The starting design was a 67-residue minibinder that laid its second and third helices against the glyoxalase/bleomycin resistance protein/dioxygenase MCEE (epi). All structures described here were computed, and each effect on binding came from a calculation on the modelled interface, not from an experiment.

Target sequence: MANIGQKRCFNLKIDHIAIAVEDVEKSTRDYQEAFDVKDVEFETVESEGVKVAILHLENANIELIEPTNDSSPIKKFLEKRGSGLHHIALETKNIADEVTRMEGCGIQFLGKIRSGSAGTKVTFIHPKSLSGVLTELCSKP

Starting binder sequence: SILKEAIEMLEEKIEELKEKGLSKEEMFEELVKAVEEFFDENPDEKQSGAFRMVASYLAVLYEYLDN

The two are predicted to dock like this:
Amino acid sequence: MANIGQKRCFNLKIDHIAIAVEDVEKSTRDYQEAFDVKDVEFETVESEGVKVAILHLENANIELIEPTNDSSPIKKFLEKRGSGLHHIALETKNIADEVTRMEGCGIQFLGKIRSGSAGTKVTFIHPKSLSGVLTELCSKP
Amino acid sequence: SILKEAIEMLEEKIEELKEKGLSKEEMFEELVKAVEEFFDENPDEKQSGAFRMVASYLAVLYEYLDN
């Protein structure tokens, strides 16, 4: 019998779950009241047009994302879909190999792998491939 | 900002493509190609943030392209 474990030489981790919200401070309070989350970090990212609350959980982050202006894609998301799940991000150690394998299985991507700060690499899987859920695939150095 | 420029490029591309009688899938594939060309022409080590926001925009557009 073939060792199936050798063909799964990657481990996926949830890096974060991103939630689009109208008011990041109110939503943060809602999560803190519901779950007693104490480790929260706020950041405004002007280049992305968002204000983010990062709720640090034991094994992943929840990101609450509020648009800071009318041109933000998060604003358009809220207008069309309301607040709710925006995307999930899965971390892999071998993003190039995983993209190649996934494309061979018919998975569509929204673009090629792009570099970010600190050696981060990202791409996005077309939501039609994953039940309508926008999924980020990322790697860290 | 590179994000604002990318969104403006996409909106222009959508208007251009409307006159071509493309299917929803064909139009979306052209938009994905346009995004790839845009970021290839605007290299920056911090592209991932702008790309993440553009991917958000594309995902919303996909649901509503036939409108």

Helix 2 followed the target's stretch from L110 to R114, with binder F28 and V32 against L110 and binder E36, F39 and D40 gathered around K112 and R114. Helix 3 began beside target S115, placed binder F51, R52 and A55 over target F124, and continued past target H86 to the target helix running from P73 to R81. Helix 1 met the target through binder L3.

The first design carried S48A, near the start of helix 3. The serine had rested against target V122 and shared a backbone hydrogen bond with target S115. The edit came out ahead in the prediction, and this design became the parent, the running best on which further edits were made. Alanine kept both contacts, and binder F51 gained one with target L110. Alanine favors helices more than serine does, and its methyl group probably suited the neighboring valine better than a hydroxyl.

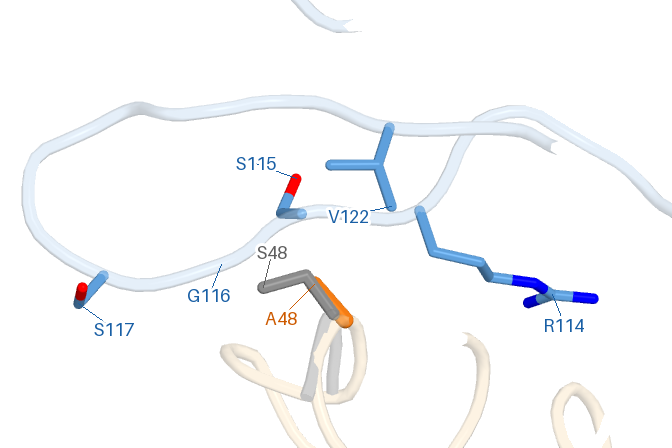
Binder S48A with target R114, S115, G116, S117 and V122, showing the old side chain in gray, the new one in orange and the target's residues in blue. Here and below, any dashes link polar atoms that lie close in one sampled model; the description keeps to bonds found in a majority of the models.

Q47D changed the adjacent binder glutamine, which had hydrogen bonded to target R114 and, backbone to backbone, to target S115. The design ranked lower than the parent. Aspartate only grazed S115. Binder A48 lost its own bond to S115, and binder F51 lost target L110 and T123, although binder I7 picked up target P73. The shorter side chain apparently could not reach R114 despite its complementary charge.

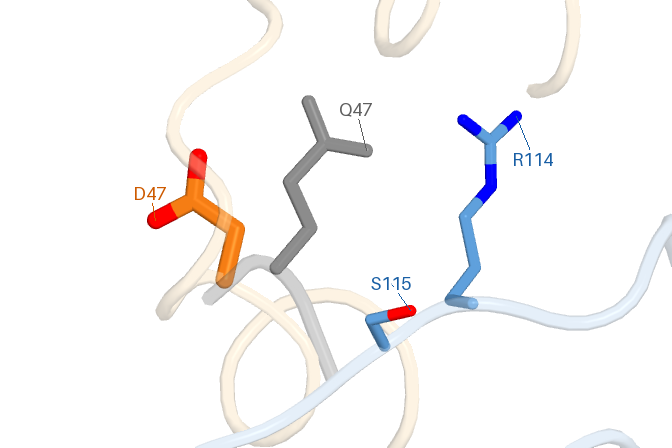
Binder Q47D with target R114 and S115.

In helix 2, V32M replaced a valine that sat against target L110. This design was expected to be a weaker binder. Methionine still met L110, but the bond from binder A48 to target S115 and the contact of binder F51 with target T123 disappeared. The longer side chain may have nudged the binder out of its seat.

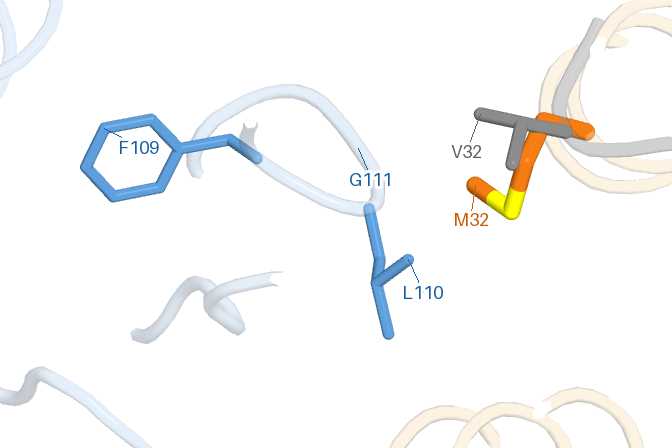
Binder V32M beside target F109, L110 and G111.

E63F, near the end of helix 3, exchanged a glutamate that formed a salt bridge with target R81 for an aromatic ring. The design ranked about level with the parent and was not kept. Phenylalanine lay against target P127 and G132 instead. Either these contacts made up for the salt bridge, or the bridge had contributed little.

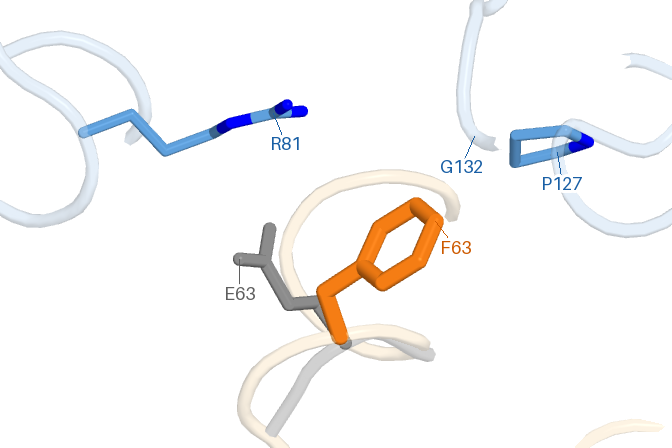
Binder E63F with target R81, P127 and G132.

F51I altered a helix 3 residue whose ring touched target L110, G111, R114, T123 and F124. It came out behind in the prediction. Isoleucine retained only R114 and F124, while binder A48 lost its bond to target S115 and binder A59 lost target L134. A smaller, branched side chain probably could not fill the space spanned by the flat ring, so being hydrophobic was not enough.

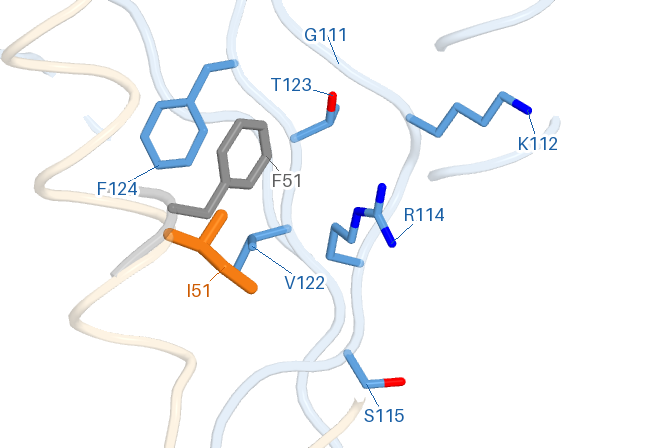
Binder F51I among target G111, K112, R114, S115, V122, T123 and F124.

Y62F removed the hydroxyl from a binder tyrosine lying against target H126 and K128. The prediction was essentially unchanged, and the parent stayed. Phenylalanine made the same contacts, which suggested that the ring did the work at this position.

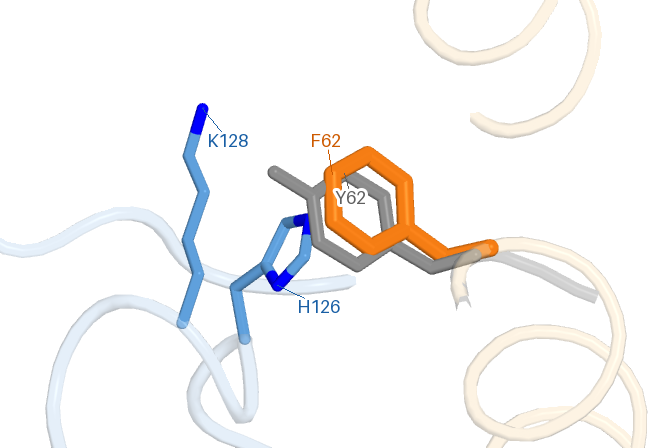
Binder Y62F beside target H126 and K128.

E63Q returned to the binder glutamate paired with target R81, keeping its size while removing its charge. The design ranked about the same as the parent and was set aside. Glutamine only brushed target R81 and G132, and binder E36 lost a backbone hydrogen bond with target R114. Together with E63F, this suggested that the salt bridge was dispensable, as exposed ion pairs often are.

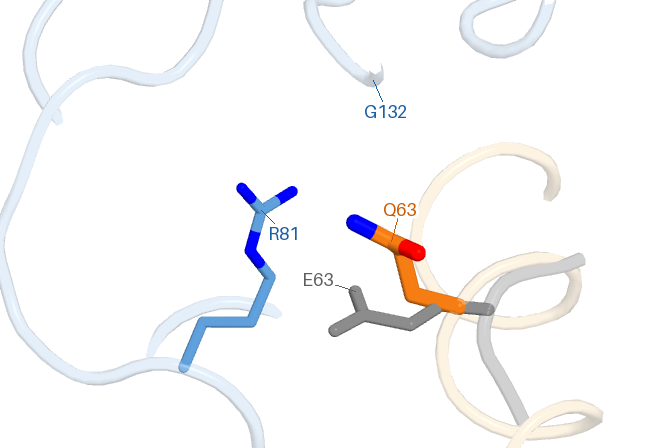
Binder E63Q with target R81 and G132.

In the middle of helix 3, S56Q lengthened a serine that hydrogen bonded to target H86. The design ranked lower. The prediction could not place this binder reliably on the target, so there were no new contacts to interpret. One possibility was that glutamine was too large for a site where the helix ran close to the target surface.

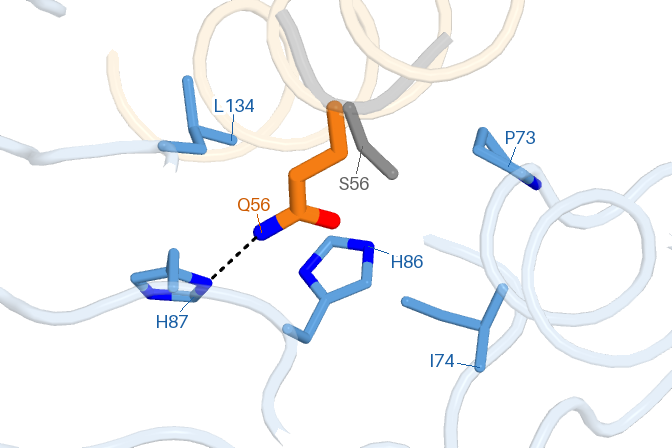
Binder S56Q with target P73, I74, H86, H87 and L134.

D40P replaced the aspartate at the end of helix 2 that formed salt bridges with target K112 and R114. It was expected to be a weaker binder. Both bridges vanished, leaving a backbone hydrogen bond to R114. Binder N42 and P43 now met target S115, while binder A48 lost target S115 and V122 and binder F51 lost target L110. The missing charge and proline's constraint on the backbone could each have contributed.

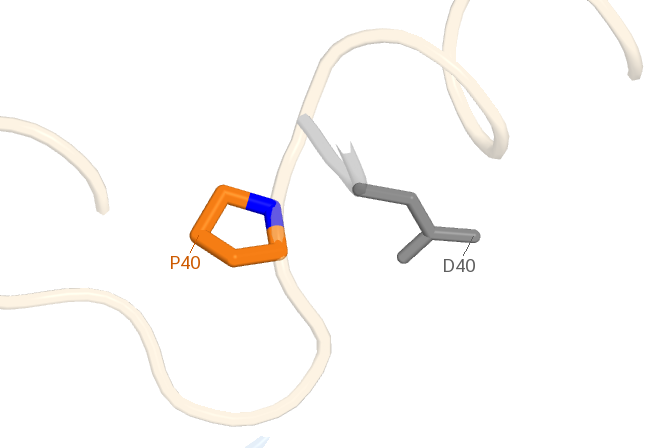
Binder D40P, with the old binder laid onto the new pose and no target residue near enough to be drawn.

Y57T put a small side chain in place of a helix 3 tyrosine that leaned on target K76. It came out even in the prediction and was not carried forward. Threonine made only a glancing contact with target P73, so the ring's contact with this target helix seemed to add little.

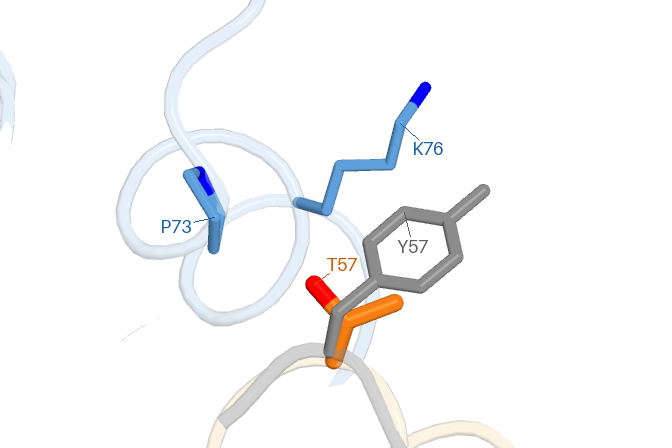
Binder Y57T beside target P73 and K76.

R52E reversed the charge of a binder arginine that formed salt bridges with target E48 and E136 and lay against target H87 and F124. The design ranked about level, leaving the parent in place. Glutamate kept the contacts with H87 and F124 and added a hydrogen bond to H87, though it sat near the like charge of E136. The new bond may have offset the lost bridges, or the packing may have mattered more than the charge.

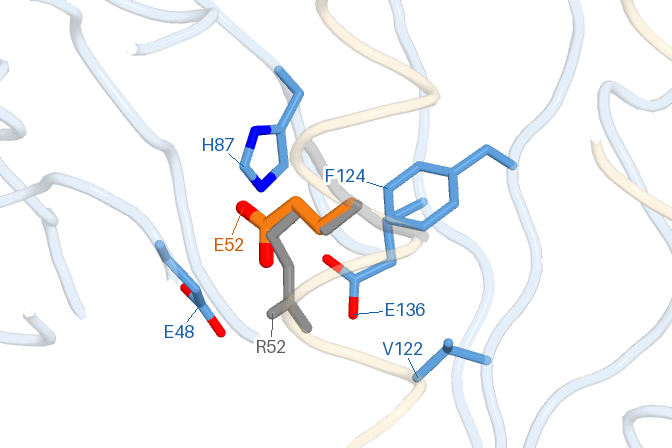
Binder R52E among target E48, H87, V122, F124 and E136.

K46N changed a lysine in the binder's loop between helices 2 and 3, where it touched target S117. This design was expected to be a far stronger binder and became the parent, now carrying S48A and K46N. Asparagine lay against target G116. That small shift in contact did not explain so large a gain. Asparagine may have suited the turn, or removing a positive charge may have helped near target K112 and R114.

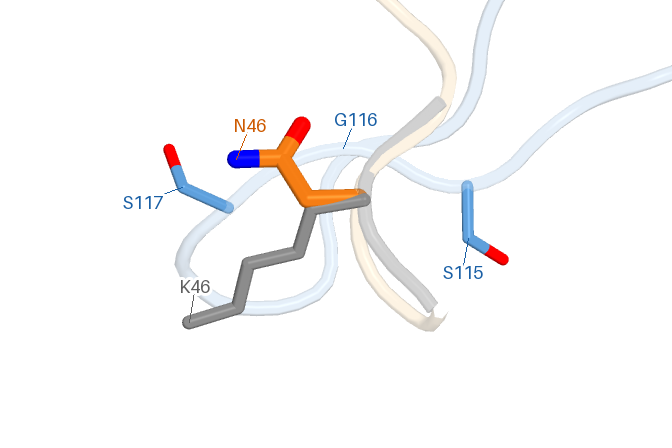
Binder K46N with target S115, G116 and S117.

In helix 2, F39H replaced a phenylalanine that rested against target R114. It came out behind the new parent in the prediction. Histidine still touched R114, and binder V60 gained target K76, so the contacts alone did not account for the result. A phenyl ring is generally a better partner for an arginine's positive charge than the smaller, more polar imidazole, which may have been the difference.

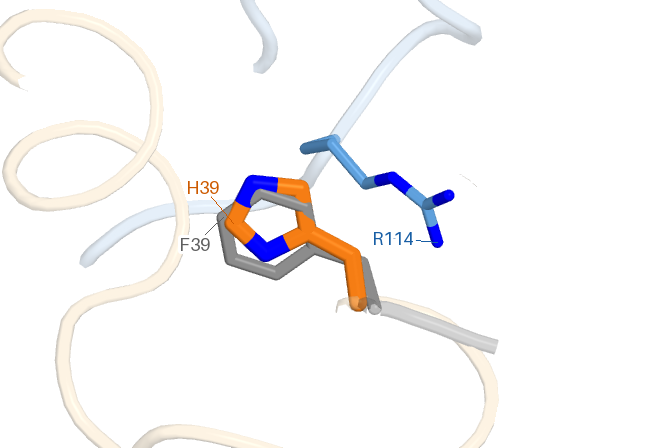
Binder F39H beside target R114.

E36D shortened a helix 2 glutamate by one methylene. It had touched target G111 and K112, hydrogen bonded to the K112 backbone and made a backbone hydrogen bond with target R114. The design ranked far higher, and the edit joined S48A and K46N in the parent. Aspartate preserved all those contacts and added a salt bridge with R114. The shorter side chain probably held its carboxylate where the arginine could use it, with less flexibility to give up on binding.

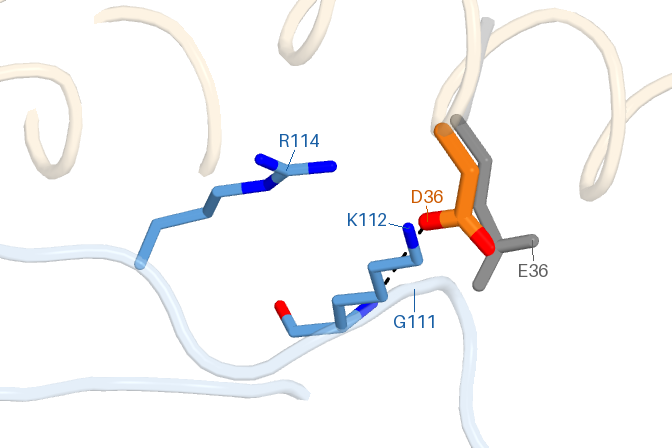
Binder E36D with target G111, K112 and R114.

V35S put a polar residue in place of a helix 2 valine that only skimmed target L110. The prediction hardly moved, and the parent was retained. Serine had no consistent contact with the target, while binder F51 gained target V122. The position appeared to be peripheral to the interface.

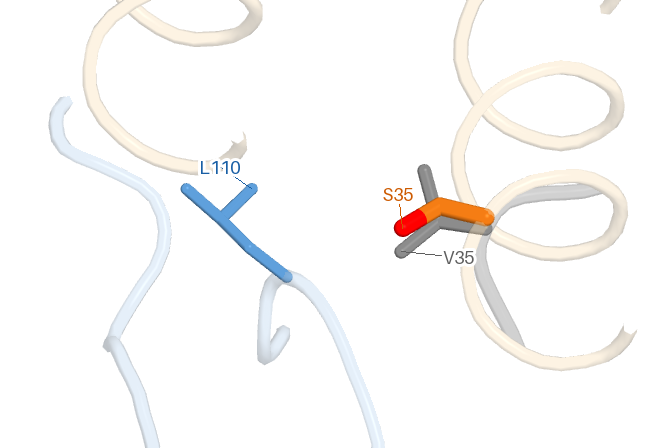
Binder V35S near target L110.

D40A removed the binder carboxylate that bridged target K112 and R114, this time with a residue well suited to a helix. The design was expected to be a weaker binder. Alanine lost both salt bridges and scarcely reached R114. Since proline had also fallen behind here, the loss of the acidic group was the simplest explanation for both results.

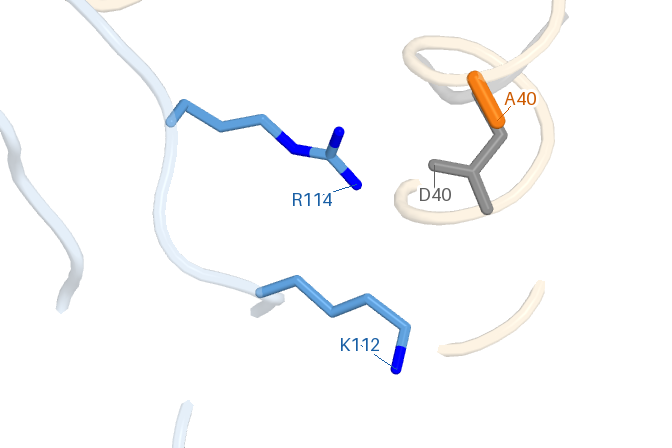
Binder D40A with target K112 and R114.

Q47N kept the amide but shortened the binder glutamine, which in this parent lay along target R114 and shared a backbone hydrogen bond with target S115. It ranked lower. Asparagine made no lasting target contact, and neighboring binder N46 lost target G116 and S117. With aspartate and asparagine both behind, the position seemed to need glutamine's reach, or perhaps its greater ease in a helix.

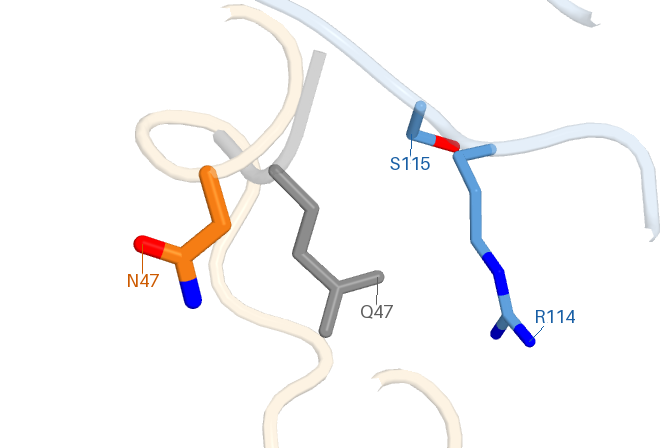
Binder Q47N beside target R114 and S115.

The best design overall carried S48A, K46N and E36D. It ranked far higher than the starting design, and its interface was predicted with confidence.

Final binder sequence: SILKEAIEMLEEKIEELKEKGLSKEEMFEELVKAVDEFFDENPDENQAGAFRMVASYLAVLYEYLDN

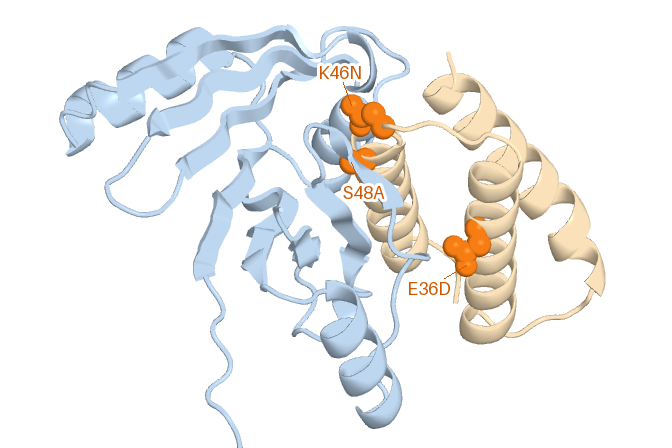
The whole final complex, with the target in pale blue, the binder in pale orange and the side chains that differ from the start as orange spheres.

The predictions favored a binder built around target R114 and the stretch from L110 to S117. On binder helix 2, that meant aspartates at 36 and 40 facing target K112 and R114, phenylalanine at 39 against the arginine, and a compact valine at 32 on target L110. In the binder's loop and helix 3, they favored asparagine at 46, glutamine at 47 and alanine at 48, with the latter two holding backbone hydrogen bonds to target S115. The full ring of binder F51 was preferred between target L110 and F124, as was the small binder S56 beside target H86.

The predictions disfavored removing the acid at binder position 40, shortening 47, enlarging 32 or 56, and trading the phenyl rings at 39 and 51 for histidine and isoleucine, respectively. They were largely indifferent to the edits tried at binder positions 35, 52, 57, 62 and 63, even those that broke salt bridges. Of the charge pairs tested, those made with target K112 and R114 were the ones the predictions rewarded.